# Designing a nanobody against a Campylobacterales baseplate assembly protein

How can a binder grip a surface crowded with charges of both signs? This site on a baseplate assembly protein from Campylobacterales spans helical and strand surfaces, with acidic and basic side chains interspersed among nonpolar ones. Burying a charge or a backbone polar group is costly unless the binder supplies a partner to replace the displaced water.

The target sequence is: MKTYQASLEESLKRILETPLGSRVMLPEFGSKLYLLIDRKLDESFKLDFYRYVAEAVEKWEKRIKIERVVLEEVLDSKISYTLYFTNNSSFNGVLNV

The starting nanobody is: DVQLVESGGGLVNPGGSLRLSCAASGRTSSDYIMGWFRQAPGKEREFVVAIYRDIELPDAVSLEGRFTISRDNAKNTVYLQINSLRPEDTAVYYCASVRSGSGDGGISKNSLAYWGQGTLVTVSS

Here is the predicted structure of the unmutated complex.
């Protein structure tokens, strides 16, 4: 009997887009990415972005392992990024800030 | 405490390659971000690339594809491979280790940091 599982893409979106503490029944689920809203774009911002993505994905998505995190583009309201995995696949994401 | 020793710098022709090493000794942790910074004469130190656990964290300079970071956990060593060297890459390259801060907002002036002494890379023109 096969168990139901969310697609990898669905899972990653939920992990990265859910602010920590926002789920009443599982407040540790999600990421710290919401802390980047309204922050100055500098080296501290970039390293925090990288760390928050890595921490959240490694904690909650065990089916993959991230090899590289790339910031593609940062505009006034959006951060575009790509996660590369050790199995040579990738995930393109957008964070609204 | 952590000591960081860079090596592998030198004089290189344009288009050449170098591999820099950063050997860490003392107490280290997988929660440390290990990274490379560089400082050209008369300029401020700038971030190049980091690695967190086994994840590469590039900055814009390294996205050109000329800089690659890797880690050998058995040797407690981080490497920076620099290809297609250009005169503007001339700088002192520093290895740094920054402890991951929980709830502190990341790498800031309040983060613990350990720095190496640097290794000079000179690209002739």
């Amino acid at each position: 009997m096969k168990t139901y599982q969310a697609s990898l893409e669905e899972s990653l979106k939920r992990i990265l887009e859910t602010p920590l503490g926002s789920r009443v029944m599982l407040p540790e689920f999600g990421s710290k990415l919401y802390l980047l809203i309204d922050r100055k774009l500098d080296e501290s911002f970039k390293l925090d972005f990288y760390r928050y993505v890595a921490e959240a994905v490694e904690k909650w998505e065990k089916r993959i392992k991230i090899e590289r995190v790339v910031l593609e583009e940062v505009l006034d309201s959006k951060i575009s990024y790509t996660l590369y995995f050790t199995n040579n696949s990738s995930f393109n994401g957008v964070l609204n800030v | 405490d952590v000591q960081l020793v860079e090596s592998g710098g030198g004089l290189v022709n344009p288009g050449g390659s170098l591999r820099l090493s950063c050997a860490a000794s003392g107490r280290t942790s997988s929660d440390y971000i290990m990274g490379w910074f560089r400082q050209a004469p008369g300029k401020e130190r700038e971030f190049v690339v980091a690695i967190y656990r086994d994840i590469e964290l590039p900055d814009a300079v390294s996205l050109e594809g000329r800089f690659t970071i890797s880690r050998d956990n058995a040797k407690n060593t981080v490497y920076l491979q620099i290809n297609s060297l250009r005169p503007e890459d001339t700088a002192v390259y520093y290895c740094a280790s920054v402890r991951s801060g929980s709830g502190d907002g990341g790498i800031s002036k309040n983060s613990l940091a350990y720095w190496g002494q640097g290794t000079l890379v000179t690209v002739s023109s």

Residues are numbered sequentially along each chain, not by an antibody scheme. All structures and binding changes here are computed predictions, not measurements. Every substitution is in the nanobody, and each mutant is compared with the baseline, the best design so far, which it replaces only if predicted to bind better.

## Y52W+E56Q

What happens when CDR2 gains a larger ring and loses a charge? Y52W+E56Q is predicted to impair binding.

In the baseline, the binder's Y52 rests on the target's helical R51, A54 and E55. Its E56 forms backbone hydrogen bonds with the target's E67 and V69 and a salt bridge with R68. Glutamine cannot supply that charge, but the mutant has no reliable modelled pose, and neither substitution can be singled out.

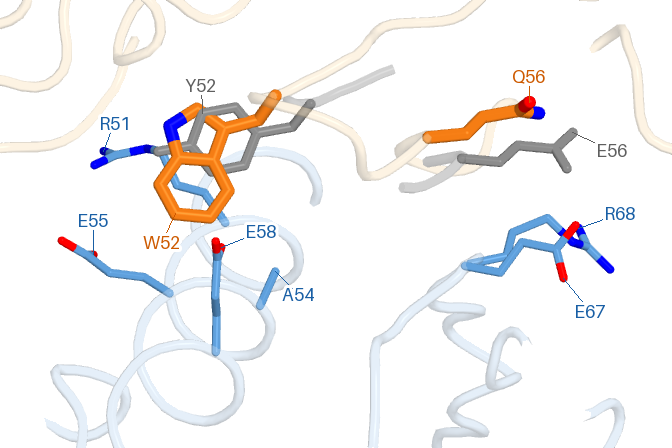
Y52W+E56Q is shown near target R51, A54, E55 and R68, with old side chains gray, new ones orange and target residues blue. These views use one predicted model apiece and draw its polar contacts as dashes; the text goes by what most predictions agree on, which may be fewer bonds.

## I55Y+I107E

Would tyrosine in CDR2 and glutamate in CDR3 serve better than isoleucines? I55Y+I107E is expected to hurt.

The binder's I55 lies against the target's I66 and R68, while I107 only grazes the target's S44 and D48. Tyrosine may be too bulky, or glutamate may be repelled by D48. With no dependable pose for the mutant, both remain guesses.

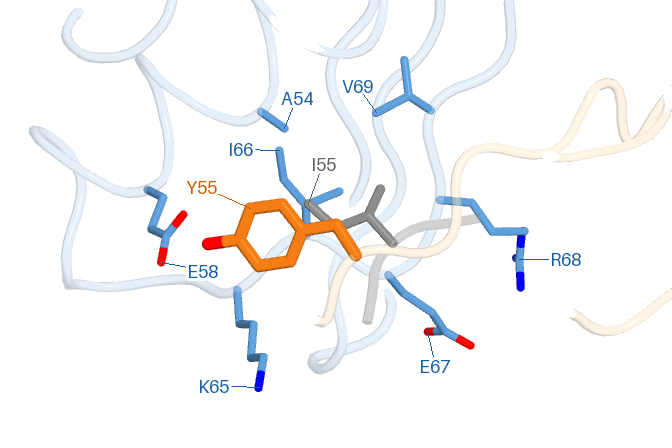
I55Y is shown with target residues including I66, E67 and R68.

## Y52D

Can a small acid replace the ring at position 52? Y52D is predicted to impair binding severely.

Aspartate might seem a partner for the target's R51, but it gives up the broad face that covers R51, A54 and E55, and puts negative charge near E55. No convincing pose emerges, suggesting that coverage matters more here than a possible charge pair.

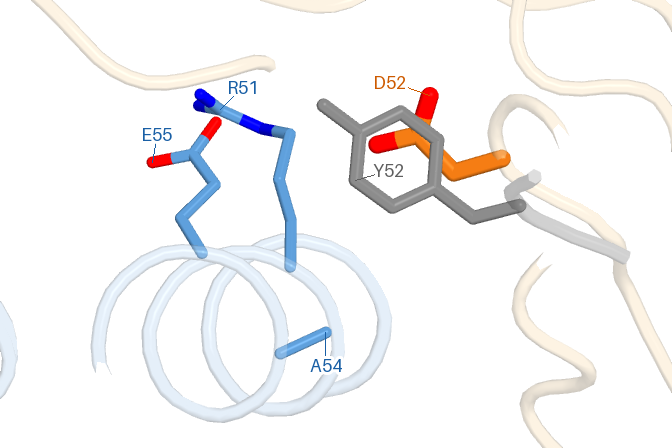
Y52D is shown beside target R51, A54 and E55.

## D59R

What does reversing a charge in CDR2 do? D59R is expected to hurt badly.

The binder's D59 sits close to the target's like-charged E43 but forms a salt bridge with its K46. Arginine could attract E43, yet would bring a long, positive side chain toward K46. That trade may explain why the mutant finds no reliable pose.

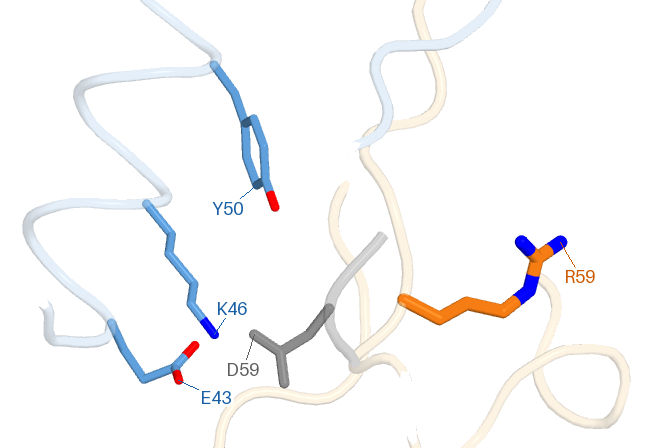
D59R is shown beside target E43, K46 and Y50.

## L57F+R99S

How does a new ring in CDR2 fare alongside a shorter side chain in CDR3? L57F+R99S is predicted to improve binding and becomes the baseline.

Like leucine, the binder's F57 nestles against the target's Y50 and V69, between helix and strand. A larger, flat side chain plausibly fills this nonpolar space better. Neither R99 nor S99 touches the target consistently, though this pair alone cannot apportion the credit.

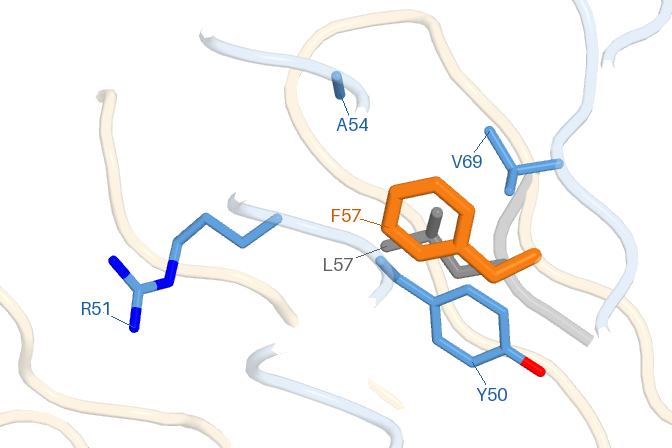
L57F is shown among target Y50, R51, A54 and V69.

## F57T+S111N

Will threonine do at position 57, paired with asparagine in CDR3? A large loss of binding is predicted for F57T+S111N.

The binder's F57 covers the target's Y50 and V69, whereas S111 merely brushes the target's S44 and D48. Small, polar threonine would probably leave the nonpolar space underfilled. The mutant lacks a trustworthy pose, however, and S111N may contribute.

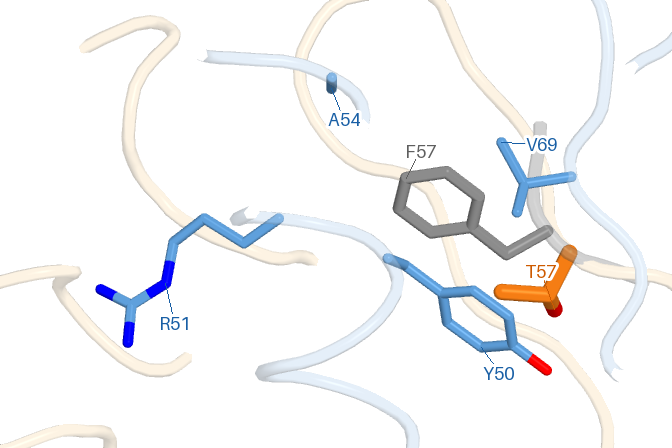
F57T is shown among target Y50, R51, A54 and V69.

## I55V+E56D

What if neighboring CDR2 side chains each lose a carbon? I55V+E56D leaves predicted binding about the same, so the baseline stays.

The binder's V55 keeps isoleucine's contacts with the target's I66 and R68 but loses A54. Its D56 preserves the backbone bonds to the target's E67 and V69, and adds packing and a salt bridge with R68 that E56 lacks in this baseline. Gain and loss may cancel, or both may be minor.

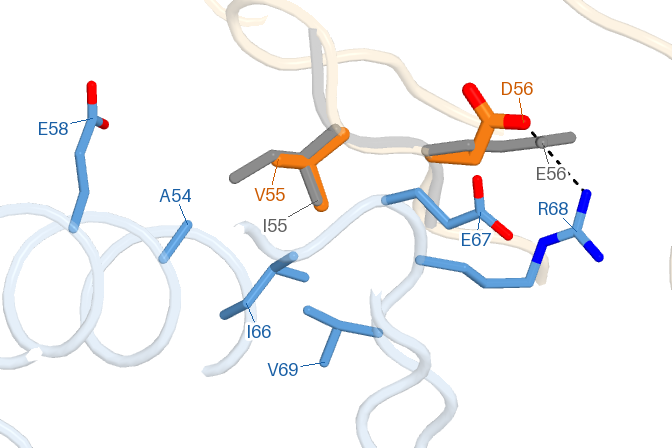
I55V+E56D is shown with target residues including A54, I66, R68 and V69.

## F57I+I107Y

Does it matter if isoleucine takes position 57 and tyrosine takes 107? F57I+I107Y is expected to hurt substantially.

The binder's I57 still meets the target's Y50 but no longer reaches V69. Position 107 makes no lasting contact before or after. The likelier cause is that isoleucine, branched close to the backbone, cannot bridge helix and strand, so hydrophobicity alone seems insufficient.

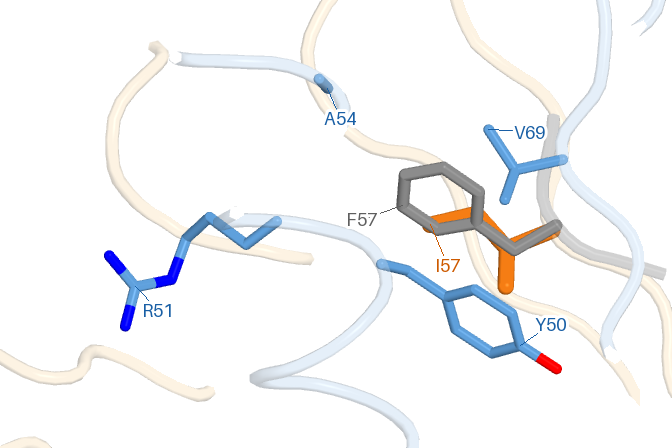
F57I is shown among target Y50, R51, A54 and V69.

## Y52K+G103F

What about lysine in CDR2 together with phenylalanine in CDR3? The prediction for Y52K+G103F is impaired binding.

The binder's K52 gains a salt bridge with the target's E58, but surrenders tyrosine's packing on R51, A54 and E55 and its hydrogen bond to E55. Unlike glycine, F103 reaches the target, though it only skims D48 and the target's own Y52. Elsewhere, binder F37 meets target L47, and binder I55 leaves target A54. The gains apparently do not repay the lost coverage of the helix.

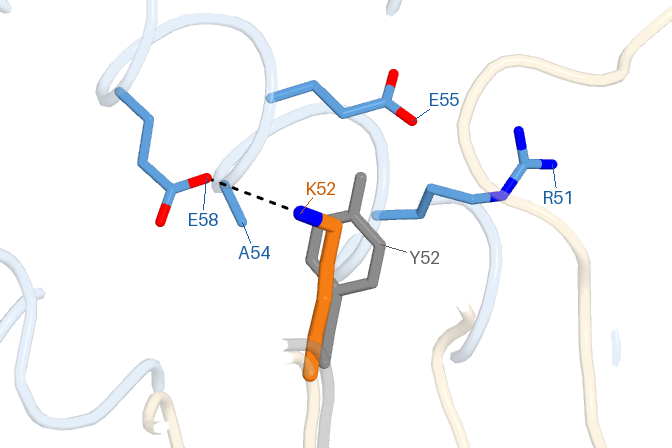
Y52K is shown beside target R51, A54, E55 and E58.

## F57L+I107V

How does leucine at 57 fare with valine at 107? F57L+I107V is predicted to impair binding.

The binder's L57 touches the same target residues as phenylalanine, Y50 and V69. Its V107 grazes the target's R39, where isoleucine had no steady contact, and its K109 now approaches the target's like-charged K40. That repulsion may contribute, but since S99 is still present, the result points toward F57 as the source of the earlier gain.

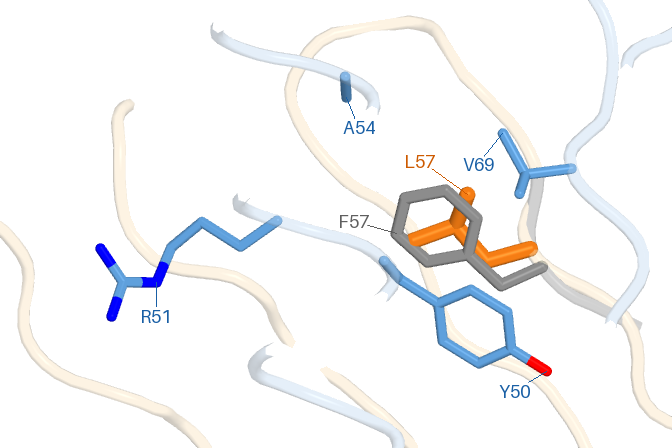
F57L is shown among target Y50, R51, A54 and V69.

## P58G

What follows from swapping a rigid CDR2 residue for a flexible one? P58G is expected to help, and it is carried forward.

The binder's P58 leans on the target's R68 and V70. Glycine gives up that packing, but its backbone hydrogen-bonds to the target's Y50 and to the backbone of V69 and L71. Nearby, binder F57 extends its contacts to target R51 and A54, and binder D59 hydrogen-bonds to target Y50. Glycine has the backbone NH that proline lacks, and its freedom probably lets CDR2 settle along the target's strand.

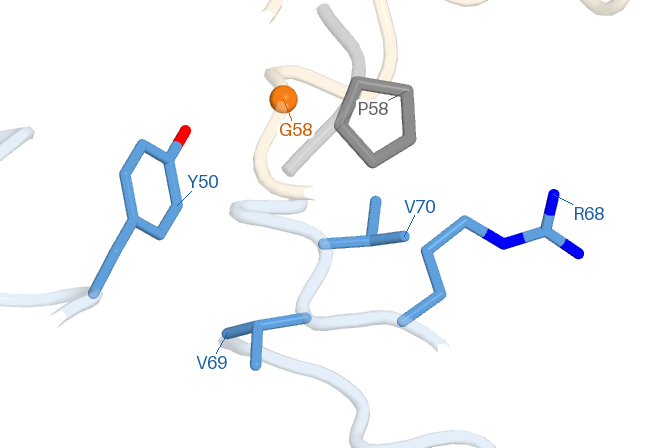
P58G is shown beside target Y50, R68, V69 and V70.

## F57Y

How much difference can a hydroxyl make at position 57? F57Y is predicted to impair binding sharply.

The binder's Y57 retains the target's Y50 and V69 but loses R51 and A54, and the hydrogen bond from binder D59 to target Y50 disappears. The space seems to suit phenylalanine closely, with little room and no evident partner for a polar tip.

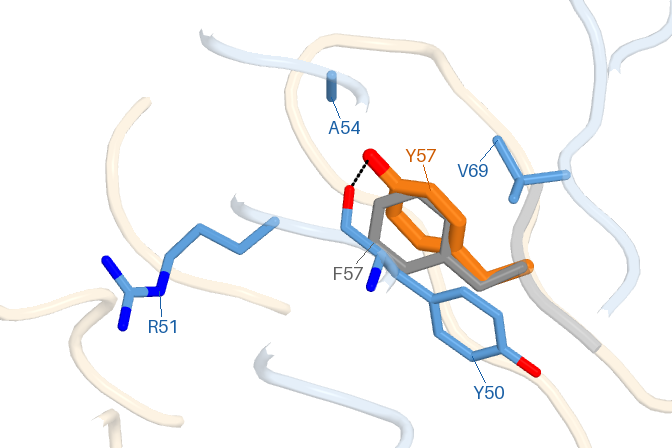
F57Y is shown among target Y50, R51, A54 and V69.

## I107T

Does a more polar side chain at CDR3 position 107 matter? I107T is expected neither to help nor to hurt appreciably, and is not kept.

In this baseline the binder's I107 rests against the target's D48, while threonine makes no consistent contact. A nonpolar touch on an acidic residue is evidently worth little here.

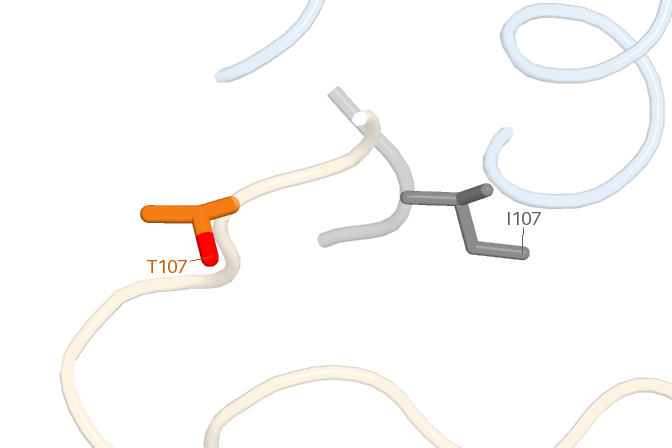
I107T is shown with the old binder laid onto the new pose, where no target residue is close enough to be drawn.

## G106A

And what of adding a methyl group next door in CDR3? Predicted binding is essentially unchanged by G106A, so glycine stays.

The binder's G106 has no stable contact, and alanine only brushes the target's D48. This stretch of the loop appears peripheral to the interface.

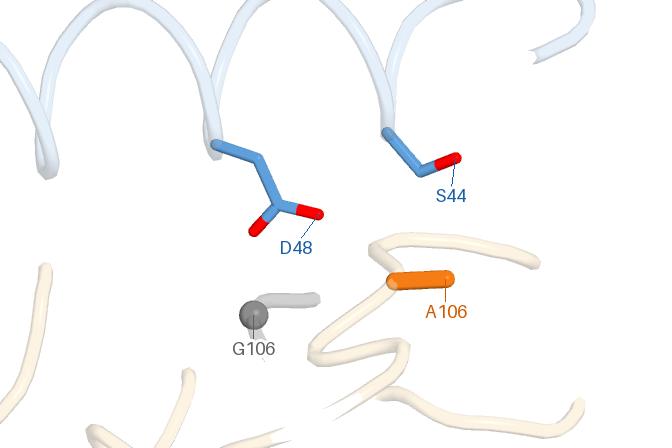
G106A is shown near target S44 and D48, with the old binder laid onto the new pose.

## Y52W

What does tryptophan at position 52 do by itself? Y52W is predicted to improve binding and joins the baseline.

The binder's Y52 lies on the target's R51 and E55 and hydrogen-bonds to E55. Tryptophan loses that bond but covers A54 as well. Binder D59 meanwhile trades its hydrogen bond to target Y50 for packing on L71. The broader ring probably fits the helix better. Its earlier setback may therefore reflect the accompanying E56Q or the different background.

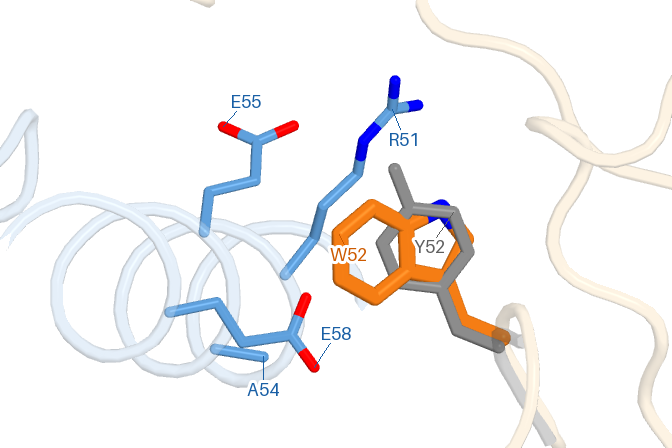
Y52W is shown beside target R51, A54, E55 and E58.

## I33T+G58P

What happens if proline returns to position 58 alongside threonine in CDR1? I33T+G58P makes little difference to predicted binding and is not adopted.

At binder position 33, packing on the target's R51 gives way to a hydrogen bond, and the backbone of binder D31 also bonds to R51. Proline keeps the bond to target Y50 and leans on V70, but loses glycine's backbone pairing with V69 and L71. Binder D59 and A60 also let go of target L71, while binder I55 regains target A54. Gains on the helix may offset losses along the strand, though the substitutions are not separated.

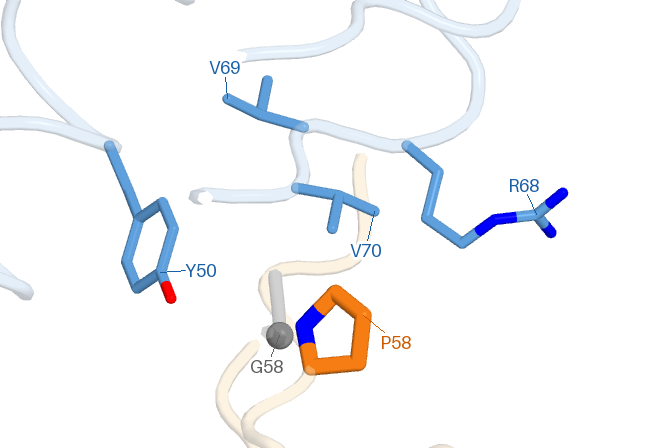
G58P is shown beside target Y50, R68, V69 and V70.

## What this target wants from a binder

The best design carries Y52W+L57F+P58G+R99S. It has a confidently modelled interface and is predicted to bind far better than the start.

Its sequence is: DVQLVESGGGLVNPGGSLRLSCAASGRTSSDYIMGWFRQAPGKEREFVVAIWRDIEFGDAVSLEGRFTISRDNAKNTVYLQINSLRPEDTAVYYCASVSSGSGDGGISKNSLAYWGQGTLVTVSS

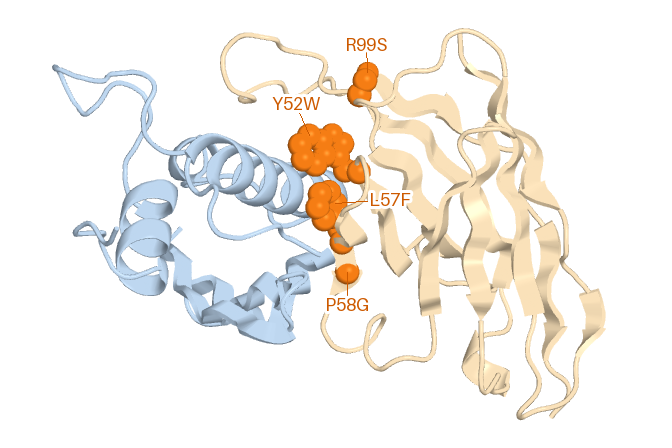
The final complex is shown with the target pale blue, the binder pale orange and the side chains that differ from the start as orange spheres.

The predictions favor an interface carried by CDR2. Binder position 57 wants phenylalanine, set among the target's Y50, R51, A54 and V69. Position 52 wants a broad aromatic face over the target's R51, A54 and E55, with tryptophan the best tried. Binder residues 56, 58 and 60 pair their backbone with the target's strand at E67, V69 and L71. Glycine at 58 favors this, although proline is tolerated in the mutant that also carries T33.

Around that core, the predictions support a modest aliphatic side chain at 55 and an acid at 56 and 59. Binder D31, R53 and D54 form modelled salt bridges with target R51, E58 and K65 respectively, and framework F47 and L63 add packing, though none of these is varied. Small changes at CDR3 positions 106 and 107 offer little.

The predictions argue against a charge replacing the ring at 52, arginine at 59, and smaller or hydroxyl-bearing side chains at 57. On this highly charged surface, they chiefly favor well-fitted rings and paired backbone.